The target is a DUF3857 domain-containing protein from Algibacter.

Target sequence: MKLTSLLLTLCFSLTVFAQDYHFGKVSKEELQEKFNPLDSSASATYLYKYRKSFYEYVEPSGFRLVTEVHERIKIYNQEGFDYATKTNRLSTSGGSDEEIRNLKAYTYHLVNGKVEETKLSKDGIFKTELSKYTNEYKFTMPDIKPGCIVEYKYRVNSPIYI

Starting minibinder sequence: MKEFKSLSDLLKAFGKNITLEEIFPFKDGITPTAIRYKIEFSKEQSKPEKKYLKEEIIEVLKKENKDYDLDDVKVVKETDKEIIIIAKKKK

A model of the two together, with the target as the first chain:
């Protein structure tokens, strides 16, 4: 039996369990984890990373491509702090802009044995025009410390002209 | 057949009938050992159409996910309405 076949079987089992991640349900065990067991040198770990793309019809605009994003990231140390910033580049061509909607984002800490949360506020959201065709939508999670977990979800609405 | 430069361009051309889910397997770290794709069809597709769409999606995913071996994918489920593939991370 090849080692690669064993790894695929293991990963398939793990993806089944990963589908039970519910937004906001961050556990003490996740916050207590001191290192990634598969890579002890990692400065951060994706605990959950999900993207789903589909079409929806919206009056009066017609069809648009929707991409749903949900990520949960454990940050072990200062070298992992870059993972607390998410950058999206959004098209502005054609008179219809890509846009981010329904952003929810929290940073979690273990404080005196209890899970505490800090909500992302507008102060951490930065919208910048990079060119006439591209806007940048960036957010930086608040209250970042070694051992914290950041979690966010949002949708990207992309207009189409077919 | 026209080569698609991105998954977004492919989905814009075909996506009225397709939902694509990308799930990196997790609890195991920043660098997941595999990536799972689920391709759902809103209606039943003929076997040749499913094969064509699967092949085109894989070709585009190779361009977007160079860290994964999409030349050696494993089909873990294939039905009238969905195809699930897994690709391992390159060493």

All structures and changes in binding described here are computational predictions, and none has been checked by experiment.

## Variant 1

Lys16Met with Arg36Leu is predicted to bind worse than the starting design, which remains the template. Binder loop residue Lys16 rests against target Phe63, while strand residue Arg36 only grazes target Gln19. Both mutations remove a positive charge, but the variant cannot be placed reliably, so the cause is unclear.

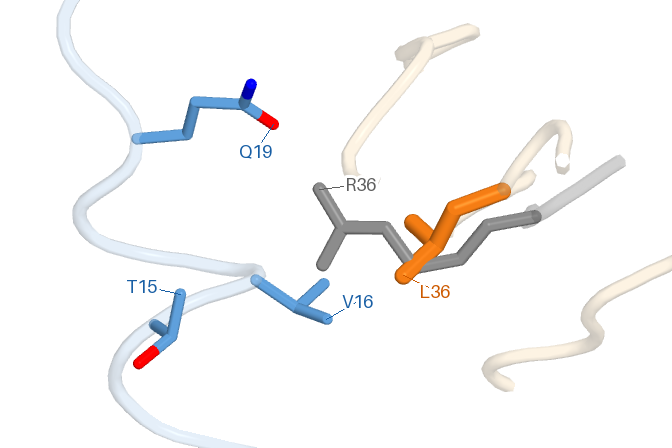
Arg36Leu near target Thr15, Val16 and Gln19, with the old side chain gray, the new one orange and target residues blue. In every panel, a dashed line is a polar contact in that particular model; only those that persist from model to model count as bonds in the text.

## Variant 2

Ser8Arg, Lys16Glu and Asp28Gly leave computed binding about level, and the template stays. In a shifted pose, Arg8 in the binder's first helix reaches target Leu65 and forms a salt bridge with target Glu98. Gly28 makes a backbone hydrogen bond to target Asn36, but Glu16 keeps little of the lysine's contact with target Phe63. These effects may cancel.

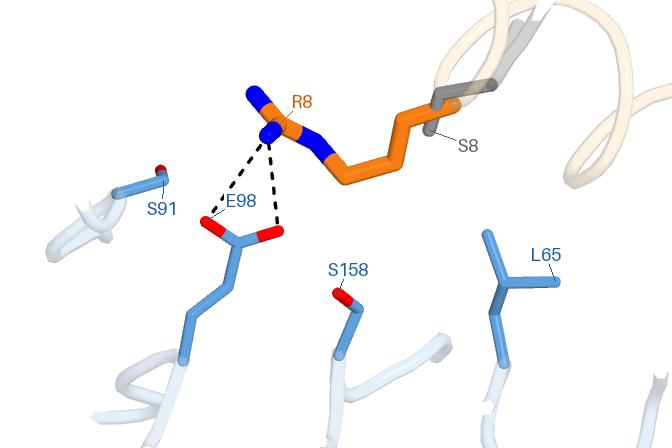
Ser8Arg beside target Leu65 and Glu98.

## Variant 3

Lys16Gln, Thr19Asn and Ile30Arg give a predicted loss and are dropped. In the template, binder strand residue Thr19 lies against target Lys52 and Phe54, and loop residue Ile30 against target Ala44 and Tyr83. A long, charged arginine may suit the latter site poorly, though no dependable pose emerges.

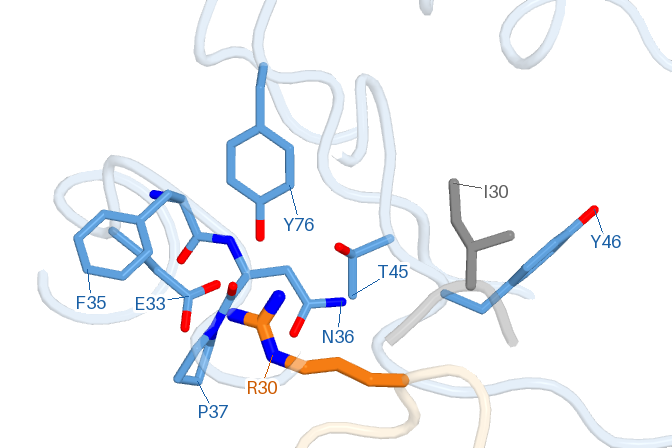
Ile30Arg overlaid on the template pose, near target Glu33, Thr45 and Tyr46.

## Variant 4

Computed binding goes down with Lys12Asn, Gly15Ala and Phe24Trp, so the template is unchanged. Binder Lys12 contacts target Ile160, Gly15 brushes target Tyr55, and Phe24 lies along target Lys49. Shortening the lysine or enlarging either other residue could be responsible, but the variant's placement is too uncertain to tell.

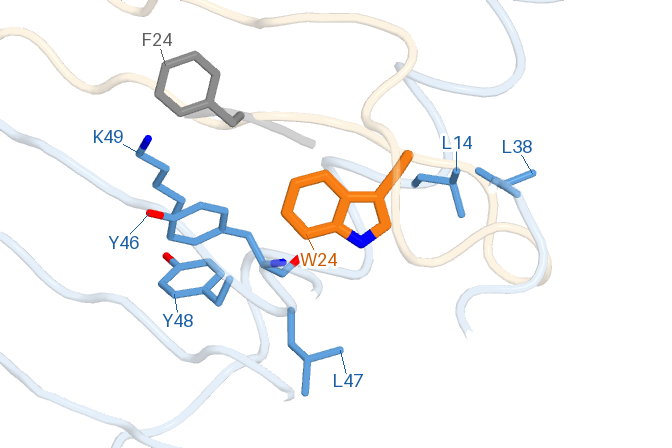
Phe24Trp overlaid on the template pose, near target Leu47, Tyr48 and Lys49.

## Variant 5

Leu20Phe with Glu64Arg is predicted to destabilize the complex and is not kept. Binder Leu20 pairs with target Ser53 through the backbone, while helix residue Glu64 sits just within reach of target Arg51. Arginine there might bring repulsion, although no reliable model supports this.

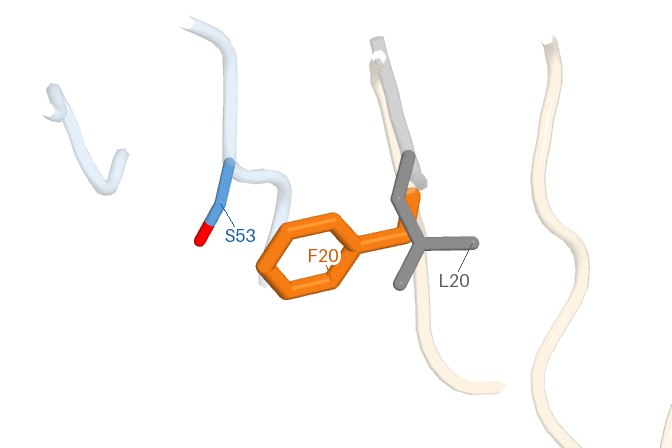
Leu20Phe beside target Ser53.

## Variant 6

Ser8Arg with Leu11Phe produces a large predicted gain and becomes the template. Binder Phe11 keeps the leucine's backbone hydrogen bond to target Tyr55 and its contact with Leu65, and now also lies against target Ser53 and Tyr55. Arg8 hydrogen-bonds to the backbone of target Pro159 and touches Ile160. The pose shifts, costing binder Glu21 its salt bridge with target Lys52. The ring plausibly covers this partly hydrophobic surface more fully, but its share of the gain is not isolated.

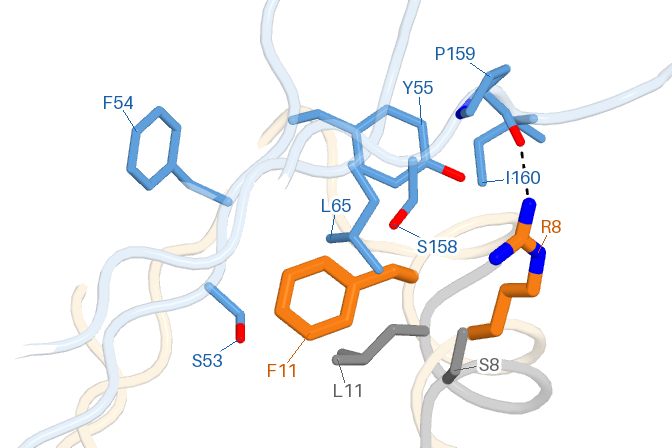
Leu11Phe and Ser8Arg among target Ser53, Tyr55, Leu65, Pro159 and Ile160.

## Variant 7

Lys12Arg, Lys16Ile and Ile30Val are predicted to bind much worse and are discarded. The binder's lysines contact target Ile160, Tyr55 and Phe63, and Ile30 spans target Ala44, Thr45, Tyr46 and Tyr83. With no trustworthy pose for the variant, the loss is unexplained.

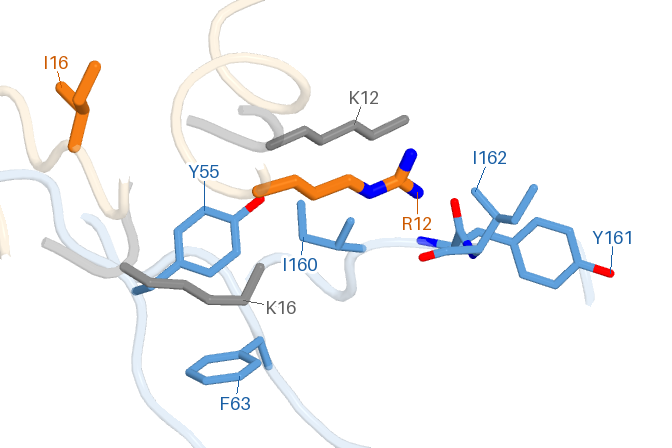
Lys12Arg and Lys16Ile overlaid on the template pose, near target Tyr55, Phe63 and Ile160.

## Variant 8

A large predicted loss follows Glu21Phe with Lys27Asp, and the template stands. Binder Glu21 hydrogen-bonds to target Tyr50, which a phenylalanine side chain cannot do. Binder loop residue Lys27 forms a salt bridge with target Glu33, which aspartate would likely repel. Either could matter, but the new pose is undetermined.

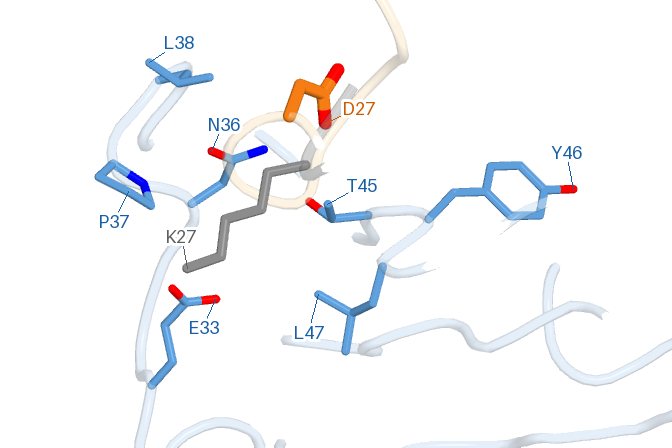
Lys27Asp overlaid on the template pose, near target Glu33, Tyr46 and Leu47.

## Variant 9

Lys12Glu, Lys16Leu and Glu21Leu send computed binding sharply down and are rejected. The mutations alter the binder side chains facing target Ile160, Tyr55 and Phe63, and again remove the group that hydrogen-bonds to target Tyr50. The model is too uncertain to separate their effects.

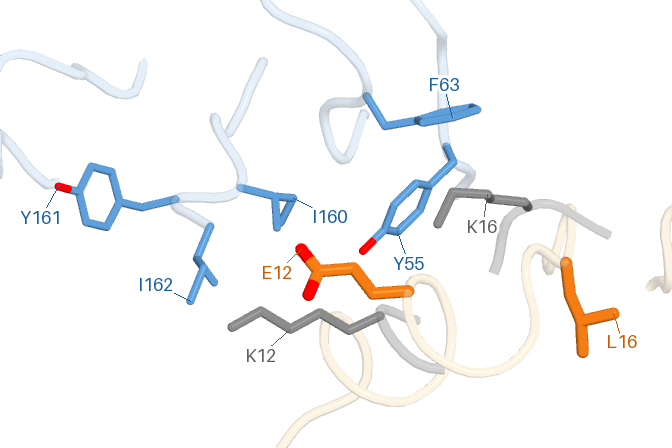
Lys12Glu and Lys16Leu overlaid on the template pose, near target Tyr55, Phe63 and Ile160.

## Variant 10

Leu20Ile, Ile30Val and Arg36Leu are predicted to stabilize the complex and are carried forward. Binder Ile20 preserves the pairing with target Ser53, and its branched side chain generally suits strands. Val30 retains only target Ala44 and Tyr83, while Leu36 gains a nonpolar contact with target Cys11. Binder Phe11 also reaches target Phe54, and Asp28 meets target Leu38. Ile30Val and Arg36Leu each appeared in an earlier predicted loss, so their effects probably depend on the accompanying mutations.

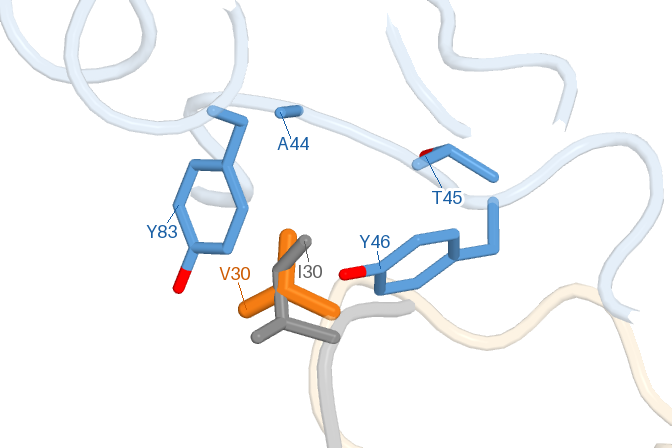
Ile30Val beside target Ala44, Thr45, Tyr46 and Tyr83.

## Variant 11

Phe11Trp, Lys27Val and Val30Thr give a large predicted loss, leaving the template in place. Binder Trp11 loses target Tyr55, and Val27 trades target Asn36 and Leu47 for Tyr46. Binder Asp28 leaves target Leu38 and approaches the like-charged target Asp39. A new hydrogen bond from Thr30 to target Tyr83 apparently does not compensate.

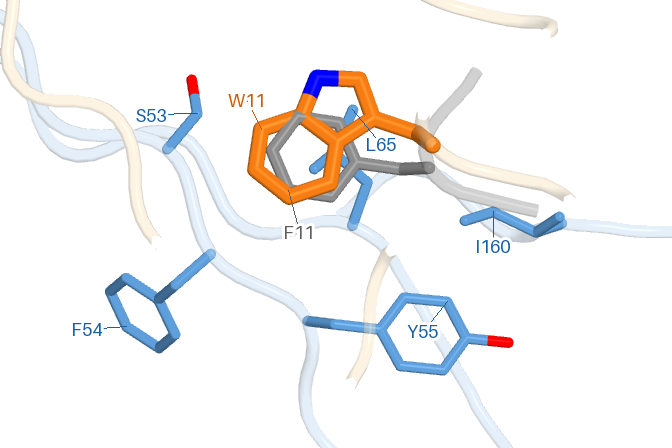
Phe11Trp among target Ser53, Phe54, Tyr55 and Leu65.

## Variant 12

With Arg8Leu, Lys16Arg and Ile20Leu, computed binding falls steeply, and none is retained. Binder Leu8 touches target Leu65 but cannot replace the salt bridge that Arg8 makes with target Glu98 in the current template. Arg16 adds target Phe63, and Leu20 keeps its backbone pairing. The pose shifts, separating binder Phe11 from target Phe54 and binder Lys27 from target Asn36 and Leu47, which may compound the loss.

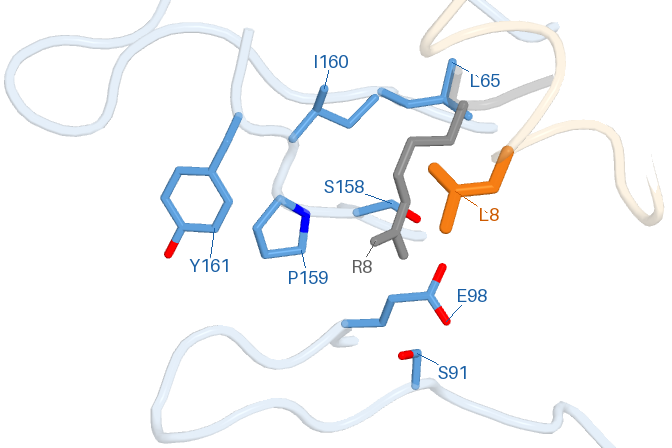
Arg8Leu near target Leu65, Glu98 and Pro159.

## Variant 13

Phe24Tyr, Val76Leu and Lys81Gly are predicted to bind better and form the new template. Binder Tyr24 still lies along target Lys49, and loop position 81 makes no lasting contact. The longer Leu76, on a binder strand, exchanges target Leu8 and Cys11 for Thr9 and Phe12. Binder Ile23 gains target Val16 and Phe17, and binder Lys12 gains target Tyr161. Closer hydrophobic packing against the target's N-terminal helix is a plausible explanation.

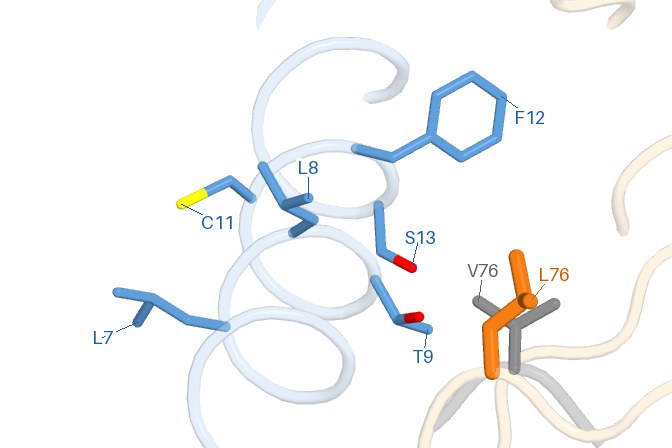
Val76Leu beside target Leu8, Thr9, Cys11 and Phe12.

## Variant 14

Lys38Ile, Ile39Leu and Lys91Asp are predicted to destabilize the complex greatly and are set aside. Of these binder residues, only Lys38 contacts the target, at Phe17, and isoleucine loses that contact. The binder adopts a different pose, which this local change alone does not explain.

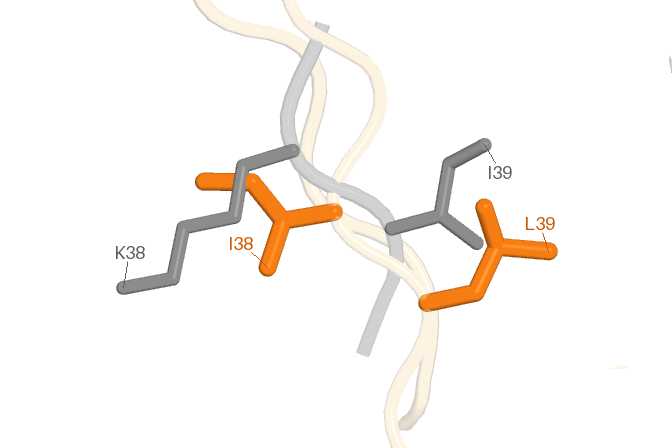
Lys38Ile and Ile39Leu with the old binder overlaid on the new pose and no target residue close enough to draw.

## Variant 15

Ile23Phe with Asp28Gly is predicted to bind far worse, so the template holds. Binder Ile23 nestles among target Val16, Phe17, Tyr48 and Tyr50, whereas Phe23, in a shifted pose, meets only target Ser53. Gly28 loses target Leu38, and the Arg8 salt bridge breaks. Since Asp28Gly was part of the neutral variant 2, the bulky ring is the likelier cause.

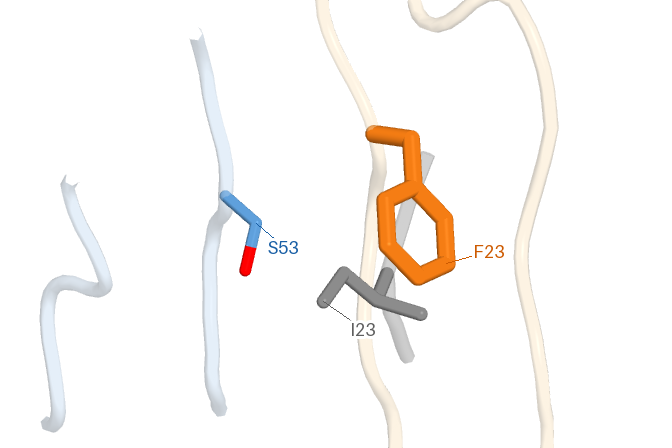
Ile23Phe near target Ser53, with the old binder overlaid on the new pose.

## Variant 16

Ile23Phe and Asp28Gly combined with Lys50Leu yield a large predicted loss and are not adopted. Binder helix position 50 stays clear of the target, and Gly28 swaps target Leu38 for a backbone hydrogen bond to Asn36. Phe23 keeps target Phe17 and Tyr50 but loses Val16 and Tyr48, while binder Pro25 leaves target Phe12. This again suggests that the ring fits poorly.

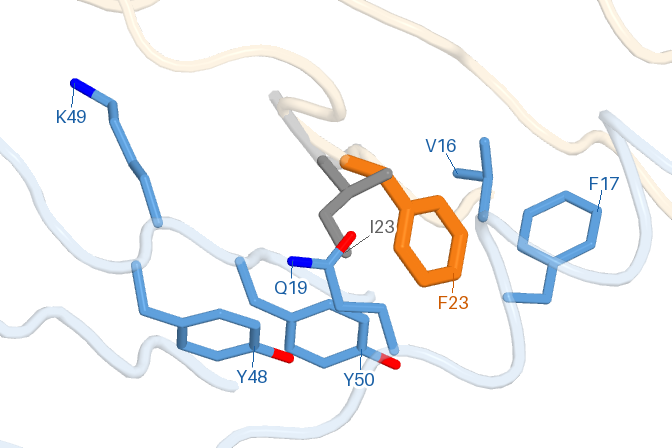
Ile23Phe among target Val16, Phe17, Tyr48 and Tyr50.

## Variant 17

Computed binding drops markedly with Glu22Leu, Leu76Met and Ile86Phe, and the template is retained. Binder Glu22 pairs with target Arg51 through the backbone and lies beside its positive side chain, while Leu76 and Ile86 both contact target Phe12. Lost charge complementarity or crowding could contribute, but no reliable pose is available.

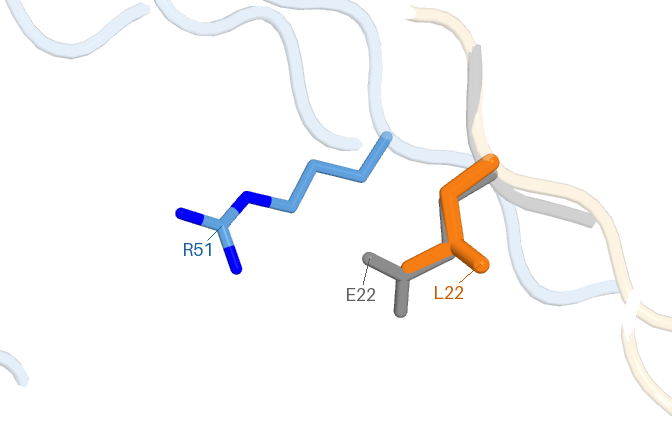
Glu22Leu beside target Arg51.

## Final design

Variant 13 is the best overall, with a confidently modelled interface and a large predicted gain over the start. It carries Ser8Arg, Leu11Phe, Leu20Ile, Phe24Tyr, Ile30Val, Arg36Leu, Val76Leu and Lys81Gly.

Final sequence: MKEFKSLRDLFKAFGKNITIEEIYPFKDGVTPTAILYKIEFSKEQSKPEKKYLKEEIIEVLKKENKDYDLDDVKVLKETDGEIIIIAKKKK

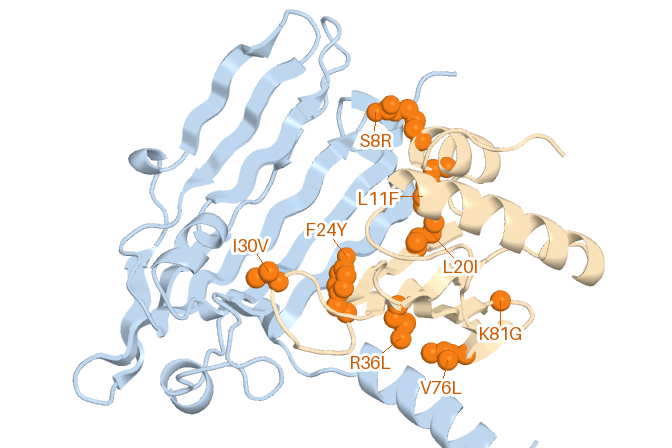
The final complex, with the target pale blue, the binder pale orange and side chains that differ from the start as orange spheres.

The predictions favor a binder strand that pairs with target Arg51 and Ser53, with isoleucine at binder position 20 and glutamates at 21 and 22 beside target Tyr50 and Arg51. On the binder's first helix, they favor phenylalanine at 11 over target Phe54 and Leu65, arginine at 8 toward target Glu98 and Pro159, and lysine at 12 against target Ile160 and Tyr161. Aliphatic residues at binder positions 23, 36, 76 and 86 cover target Phe12, Val16 and Phe17, while a small nonpolar residue at 30 suits target Ala44 and Tyr83.

They disfavor enlarging binder positions 20, 23 or 86 to phenylalanine, or 11 or 24 to tryptophan. Replacing Lys12, Glu21, Glu22, Lys27 or Lys38 also accompanies predicted losses, and no variant that changes Lys16 improves. Because every variant combines mutations, these preferences remain inferences about individual positions.